# Fitting an antibody to the charged surface of LSm1

The site on U6 snRNA-associated Sm-like protein LSm1 from Fagales poses an awkward chemical problem. Acidic and basic side chains crowd around a few hydrophobic ones, and each charge an antibody covers must give up some water. Which should get a charged partner, and where will simple packing do?

Target sequence: MSWAGSADMYLCTSLANYLDKKVLLQLRDGRMLIGVLRSFDQFANAVLQGAYERIIVGNLYCDMRLGLYVVRGENILLTGELDLESEEVLPQHMTRVSEPEIKRAQKAEKEAAVLQRSIRKRFDFLDLE

Starting antibody Fv: VH: EVQLQQSGAELVKAGASVKLSCPASGLTFTKNIMHWVKQRPEQGLEWIGRIVPSKGSTKFDPKFQGKATITADTSSNTAYLQLSSLTSEDTAVYYCARTLHGSMDYWGQGTTLTVSS VL: DIQMTQSSSSFSVSLGDRVTITCKATEDLDFRLAWYQQKPGSAPRLLISGIDDLQTGVPSRFSGSGSGKDYTLSITSLQTEDVATYYCQQYNGTHRTFGGGTKLEIK

Backbone model:
């Protein structure tokens, strides 16, 4: 019996159900990858075909393609199957932007949240007068 | 192994209808999208439309609205293309193809339809 | 809807040549472009998806590139078995559109 650990064995069993299906993988670093699961090994390392990462900020999105991509099993948190028809349509309500643009939007969103927190601290200070 | 085993050649009179079949094997039929593509002799490829077998929902190229009907039978893992009011312009090879991730990675061998007057 | 134009309908080529086939879309496809090869009497065969992702079993002399509205398929060191018609296809959304095709013929 392999020393891959029970988590790795459970993930491998789950991955077998997704062979040759379009999947979404949630990674430990926060990334979400979409692609077709073509193979995996006993350590749950997975090969995705046509892989891309989707980043969404408000009404903006960017799909950053990865192509044929190997994901280390230790980095996979969740595996989900995508609805093929919904995936075809999803970008129509959103604005596609470039990778630099989506990263700028992410930074701006983070900075706006920090600023709003700073304003609340000033207001709280004045109220306590 | 994914296989799309299309029905055999058809010779049909103008004005009639025909139903072409595309049985699929080696795949989870309800987890794929099935497409139909037309190719007239010595011509390019024309997308007709597609069906999502799990839902029965279809979409067509406007050129084929009213001409083509696409159905799927999940119990037999078969997609169908029905063409109505046949004319000589419908003489072509008709391919079925599947998509899982946008591109058509598996194609049937094609069904030759000949429309006689 | 998205239109696809392949500017050359045919090329006369020599064995060993580098061949470049172009395809232009009326809209930015992001990465959602595919290339197919079709030999006479056969169904089309997917060569490349996602602009540059070679399919399993496709020789490495094939490559794809492009961005925005302009895309290319390249064949280095052309072989006799590469004599075929090549189609680009957009899959940006539900609708599919093929280019008109580019036929390669050996001189």

All structures and binding changes here are computed predictions, with none observed in an experiment. Numbering runs sequentially along each chain. Antibody residues are marked VH or VL, and unmarked residues belong to the target.

## Mutant 1

Q: What follows from changing VH lysine 31 to asparagine, VH serine 103 to glycine and VL threonine 94 to leucine? VH Lys31 forms a salt bridge with Glu81, VH Ser103 has no lasting contact, and VL Thr94 hydrogen-bonds to Glu88.

A: A predicted gain, making this the working design. VH Asn31 rests against Lys21, VL Leu94 meets Gln92, and VH Gly103 stays uninvolved. The new packing may outweigh the lost polar bonds, though no single change can take credit.

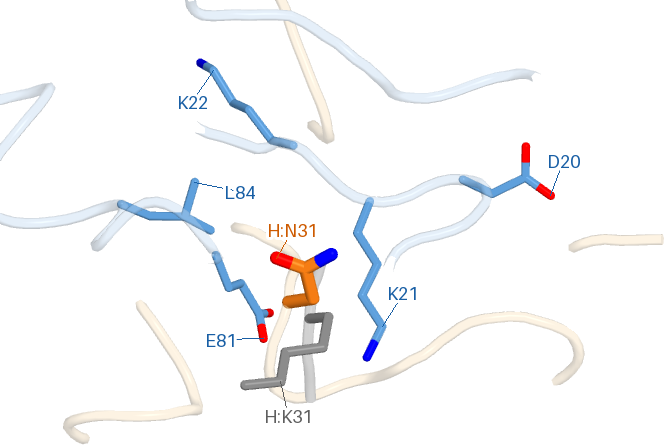
VH lysine 31 to asparagine near Lys21, Lys22 and Glu81, with the old side chain gray, the new one orange and target residues blue. The close-ups each come from a single predicted structure, whose polar contacts are dashed; the text goes by what most predictions agree on, which may be fewer bonds.

## Mutant 2

Q: How about VH serine 57 to isoleucine, VL aspartate 53 to glycine and VL leucine 94 to isoleucine? The serine hydrogen-bonds to Glu85, the aspartate grazes Arg65, and the leucine lies against Gln92.

A: The mutant is inferior by the score. VH Ile57 touches Glu85 but cannot hydrogen-bond to it, and both VL positions lose contact. Isoleucine's earlier branching may spoil the fit at VL 94.

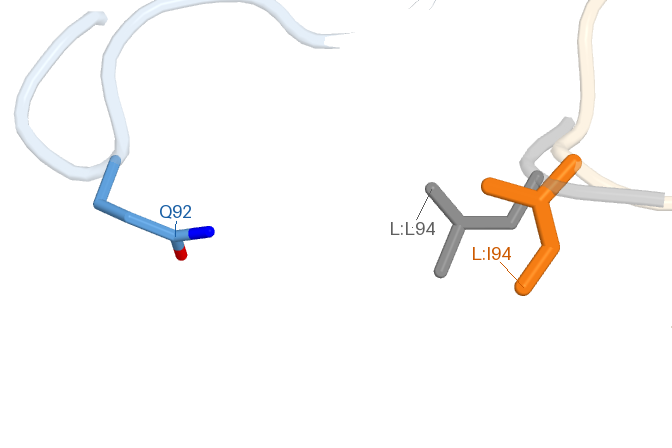
VL leucine 94 to isoleucine, beside Gln92.

## Mutant 3

Q: What if we change VH asparagine 32 to serine, VL glycine 50 to arginine and VL aspartate 53 to glutamate? The asparagine brushes Leu84, the glycine's backbone bonds to Arg65, and the aspartate grazes that same arginine.

A: Superior by the score, this becomes the working design. VL Glu53 forms a salt bridge with Arg65, probably thanks to its extra methylene. VL Arg50 lies against the target's Gly50, while VH Ser32 stays peripheral.

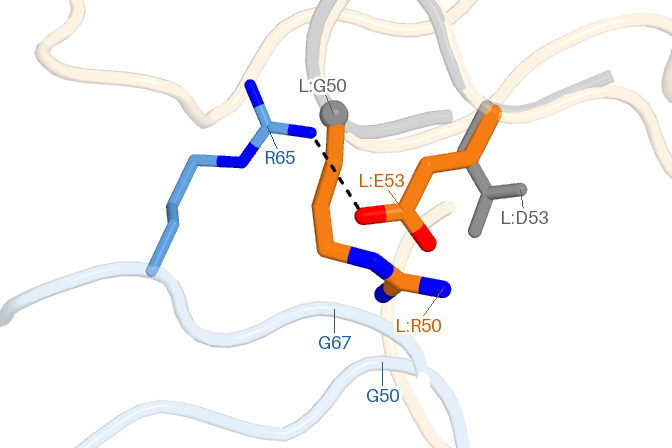
VL aspartate 53 to glutamate and VL glycine 50 to arginine, with target Gly50, Arg65 and Gly67.

## Mutant 4

Q: What comes of VH serine 32 to methionine, VL phenylalanine 31 to tryptophan and VL glycine 93 to arginine? The phenylalanine sits against Tyr52, Asp63 and Arg65. The serine only skims Leu84, and the glycine Gln92.

A: The result is a predicted gain, and all three changes enter the working design. VL Trp31 keeps the aromatic packing and adds a hydrogen bond to the Asp63 backbone, which phenylalanine's ring cannot offer. The other two remain marginal, so tryptophan is the likeliest contributor, although contacts also rearrange around VH His101.

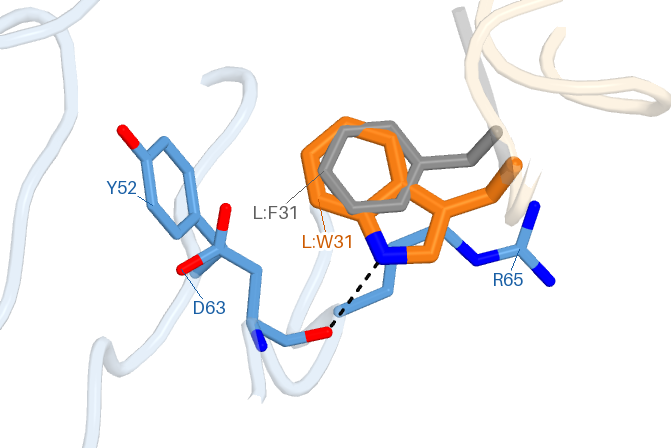
VL phenylalanine 31 to tryptophan, among Tyr52, Asp63 and Arg65.

## Mutant 5

Q: How do VH leucine 100 to phenylalanine, VL leucine 94 to asparagine and VL arginine 96 to tyrosine fare? In the working design, VH Leu100 touches Lys22 and Val36, VL Leu94 spans Glu88, Val89 and Gln92, and VL Arg96 pairs with Glu88.

A: They bring a large predicted loss. VH Phe100 reaches additional residues, but VL Asn94 hardly touches the target, and VL Tyr96 replaces a salt bridge with a hydrogen bond. A weaker hold on the helix around Glu88 is the probable cost.

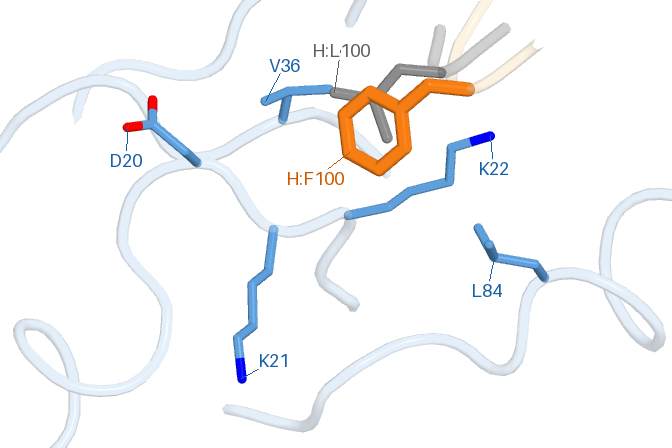
VH leucine 100 to phenylalanine, near Lys21, Lys22, Val36 and Leu84.

## Mutant 6

Q: And VH threonine 30 to tyrosine, VL aspartate 30 to glutamate and VL arginine 93 to threonine? The aspartate pairs with target Arg96, while the threonine brushes Glu81 and the arginine Gln92.

A: By the score, the mutant is far inferior. VL Glu30 keeps the salt bridge but comes close to Asp63, suggesting repulsion. The other two positions lose their faint contacts.

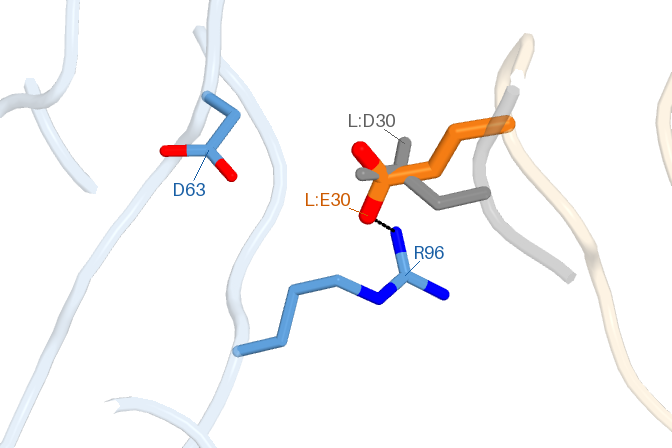
VL aspartate 30 to glutamate, with target Asp63 and Arg96.

## Mutant 7

Q: What happens with VH threonine 28 to glutamine, VL aspartate 28 to arginine and VL leucine 94 to glutamate? The threonine rests on Lys21, the aspartate pairs with target Arg96, and the leucine covers Glu88, Val89 and Gln92.

A: The predicted loss is large. VL Arg28 forfeits the salt bridge, VL Glu94 retains only Val89, and VH Gln28 skims the surface. Both new charges match those of their former partners, which probably hurts.

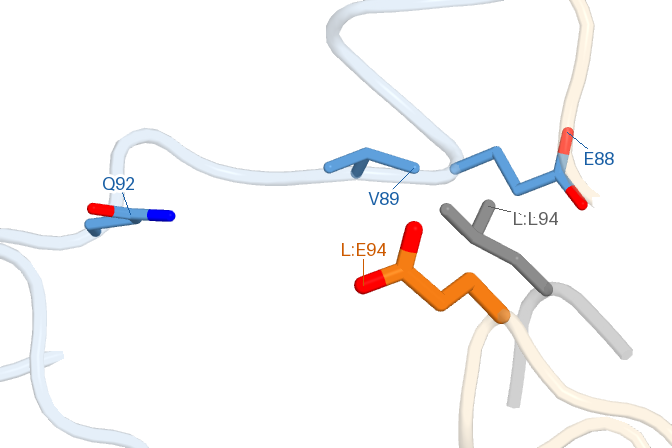
VL leucine 94 to glutamate, beside Glu88, Val89 and Gln92.

## Mutant 8

Q: Where do VH methionine 32 to phenylalanine, VL aspartate 30 to tyrosine and VL arginine 50 to tyrosine lead? The methionine grazes Leu84 and the aspartate pairs with target Arg96. The arginine now hydrogen-bonds to the target backbone at Gly50 and Ala51.

A: To a far inferior score. Both tyrosines pack against the target, but the salt bridge and those two backbone bonds vanish, and VH Phe32 stays marginal. Rings seem poor substitutes for these polar links.

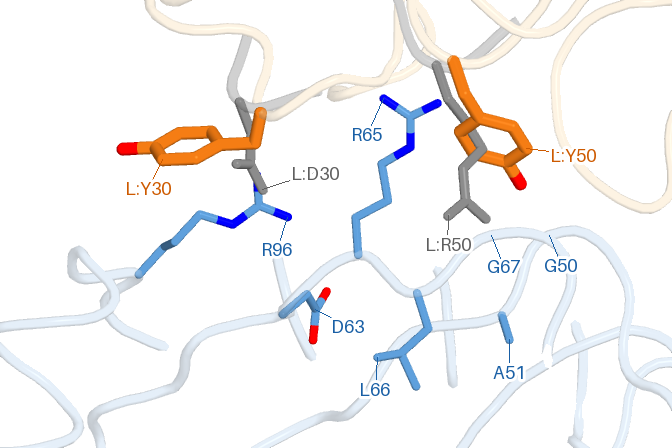
VL arginine 50 to tyrosine and VL aspartate 30 to tyrosine, with target Gly50, Ala51, Arg65 and Arg96.

## Mutant 9

Q: What about VL aspartate 30 to serine, VL arginine 32 to leucine and VL aspartate 52 to tyrosine? These form salt bridges with target Arg96, Asp63 and Arg65, respectively.

A: A large predicted loss follows. No reliable binding pose emerges, so new contacts cannot be described. Removing three charge pairs together may leave too little to orient VL.

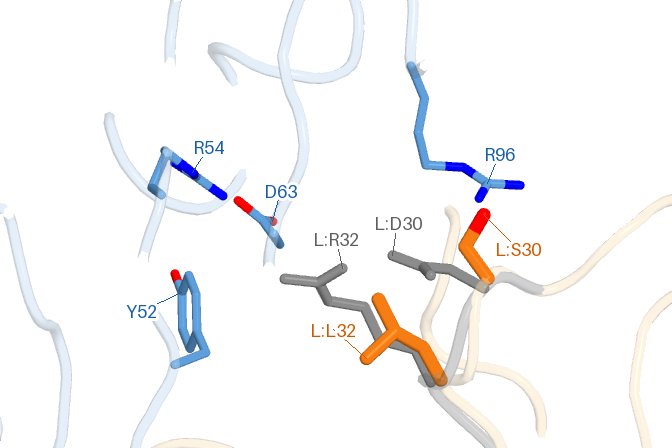
VL arginine 32 to leucine and VL aspartate 30 to serine, overlaid on the working design's pose near target Arg54, Asp63 and Arg96.

## Mutant 10

Q: What is the effect of VH asparagine 31 to serine, VL arginine 50 to lysine and VL arginine 93 to tyrosine? The asparagine now bonds to the Lys22 backbone. VL Arg50 bonds to the target's Gly50 and Ala51, and VL Arg93 brushes Gln92.

A: This mutant is far inferior by the score. VH Ser31 bonds to Glu81 instead, and VL Tyr93 stays peripheral. VL Lys50 keeps the charge but loses both bonds, hinting that arginine's forked hydrogen-bond donor matters.

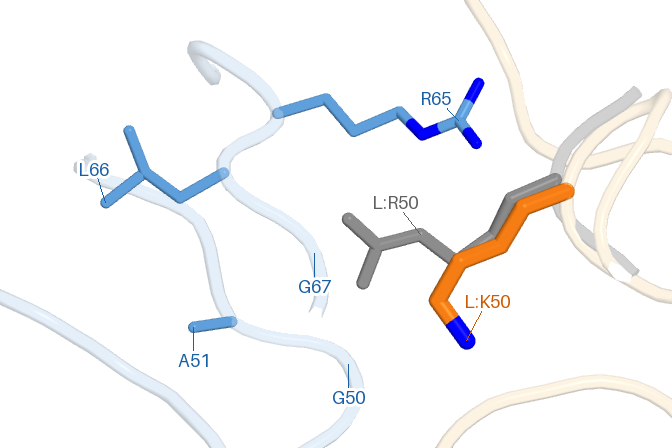
VL arginine 50 to lysine, near target Gly50, Ala51 and Arg65.

## Mutant 11

Q: Suppose we change VH leucine 100 to arginine, VL aspartate 28 to phenylalanine and VL arginine 96 to asparagine? The leucine touches Lys22 and Val36, the aspartate pairs with target Arg96, and the arginine with Glu88.

A: We get a large predicted loss. The pose shifts and both salt bridges go, though VL Phe28 still leans on target Arg96. VH Arg100 leaves Lys22 and Val36, a patch that probably disfavors positive charge.

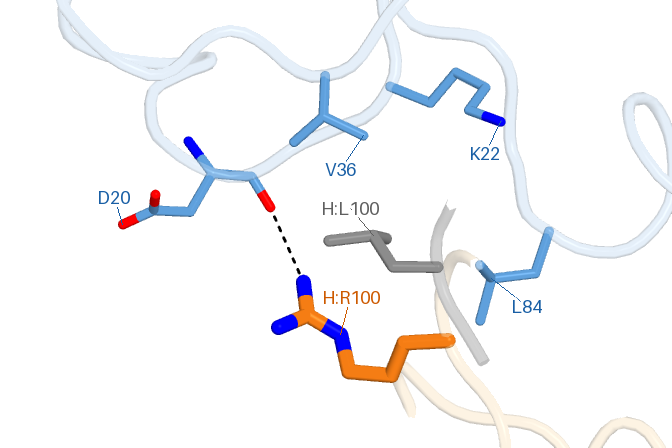
VH leucine 100 to arginine, with Asp20, Lys22, Val36 and Leu84.

## Mutant 12

Q: How does the design respond to VH threonine 28 to arginine, VH asparagine 31 to aspartate and VL arginine 50 to leucine? Both VH residues touch Lys21, the asparagine also bonds to Lys22, and the arginine bonds to target Gly50 and Ala51.

A: With a predicted loss. VH Asp31 pairs with Lys21 but sits near Glu81, while VH Arg28 bonds to the Leu19 backbone but nears Lys21. Repulsion may offset each new link. VL Leu50 drops arginine's two bonds, and VL Glu53 loses its salt bridge.

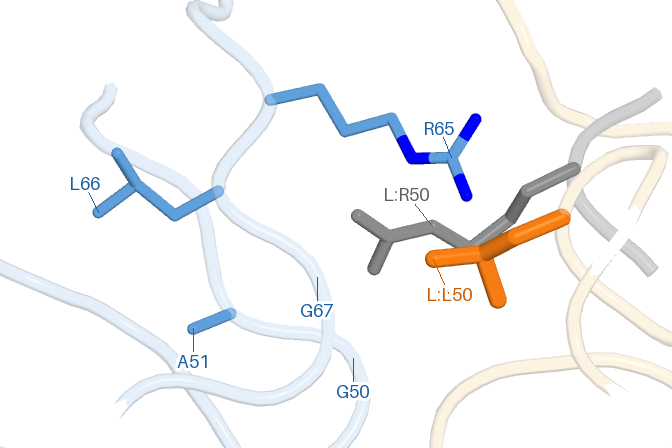
VL arginine 50 to leucine, beside target Gly50, Ala51 and Arg65.

## Mutant 13

Q: What do VH threonine 28 to asparagine, VH asparagine 31 to isoleucine and VL leucine 94 to alanine do? The threonine touches Lys21, the asparagine Lys21 and Lys22, and the leucine Glu88, Val89 and Gln92.

A: The score marks this mutant as far inferior. VH Asn28 loses contact, VH Ile31 meets Asp20 and Lys21 without the Lys22 bond, and VL Ala94 reaches only Glu88. Thinner contact from both chains is the likely reason.

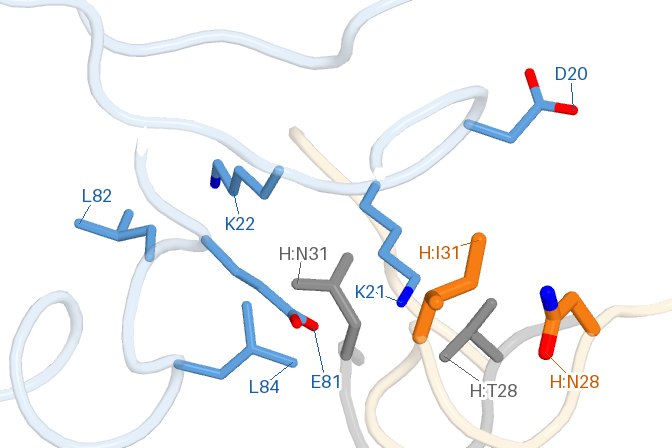
VH asparagine 31 to isoleucine and VH threonine 28 to asparagine, near Asp20, Lys21 and Lys22.

## Mutant 14

Q: What of VH asparagine 31 to tyrosine, VL tryptophan 31 to phenylalanine and VL leucine 94 to asparagine? The asparagine bonds to the Lys22 backbone, the tryptophan to the Asp63 backbone, and the leucine lies along the Glu88 helix.

A: Together they give a predicted loss. VH Tyr31 packs broadly and bonds to the Lys22 and Leu82 backbones. However, VL Phe31 lacks the Asp63 bond and VL Asn94 keeps only Glu88, which may mask any benefit from tyrosine.

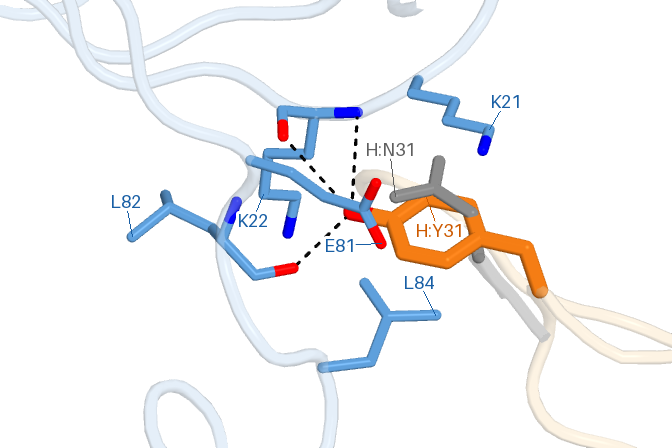
VH asparagine 31 to tyrosine, among Lys21, Lys22, Glu81, Leu82 and Leu84.

## Mutant 15

Q: How do VH threonine 28 to asparagine, VH asparagine 31 to lysine and VL arginine 50 to glycine compare? The threonine touches Lys21, the asparagine bonds to Lys22, and the arginine to target Gly50 and Ala51.

A: They are inferior by the score. VH Lys31 regains the Glu81 salt bridge but sits near Lys21, and VH Asn28 makes only glancing contact. VL Gly50 keeps just its backbone bond to Arg65. Lost hydrogen bonds and like-charge crowding plausibly share the blame.

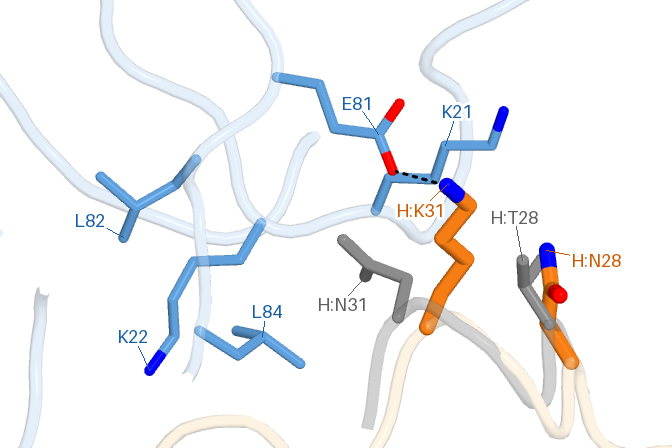
VH asparagine 31 to lysine and VH threonine 28 to asparagine, with Lys21, Lys22 and Glu81.

## What the target wants

The best design is mutant 4, which also carries the changes from mutants 1 and 3. It is far superior to the start by the score, and its interface is predicted with confidence.

Final sequence: VH: EVQLQQSGAELVKAGASVKLSCPASGLTFTNMIMHWVKQRPEQGLEWIGRIVPSKGSTKFDPKFQGKATITADTSSNTAYLQLSSLTSEDTAVYYCARTLHGGMDYWGQGTTLTVSS VL: DIQMTQSSSSFSVSLGDRVTITCKATEDLDWRLAWYQQKPGSAPRLLISRIDELQTGVPSRFSGSGSGKDYTLSITSLQTEDVATYYCQQYNRLHRTFGGGTKLEIK

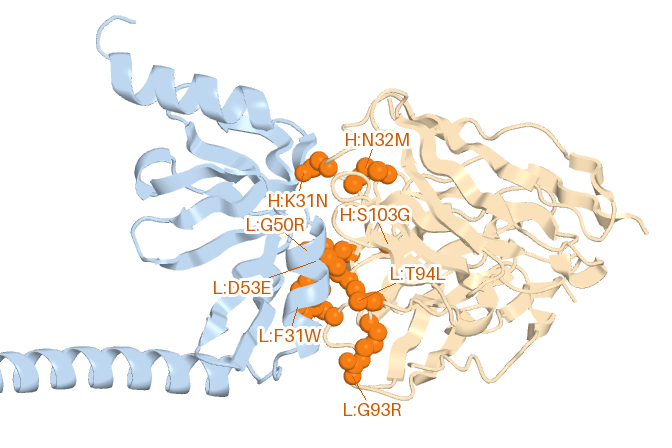
The final complex, with the target pale blue, the antibody pale orange and side chains that differ from the start as orange spheres.

Because changes came in threes, preferences at single positions are inferences. The predictions favor a network of opposite charges. VL Asp28 and VL Asp30 face target Arg96, VL Asp52 and VL Glu53 face Arg65, and VL Arg32 faces Asp63. VH Arg50 and VL Arg96 hold Glu88, while VH Lys55 holds Asp83 and Glu85.

They also favor hydrogen-bond donors aimed at the target's backbone: tryptophan at VL 31, arginine at VL 50, and a neutral residue such as asparagine at VH 31. Leucine suits the packing at VL 94 and VH 100. By these predictions, avoid trading salt bridges for bulk, shortening VL 94 or making it polar, and adding charges where a like charge lies close by.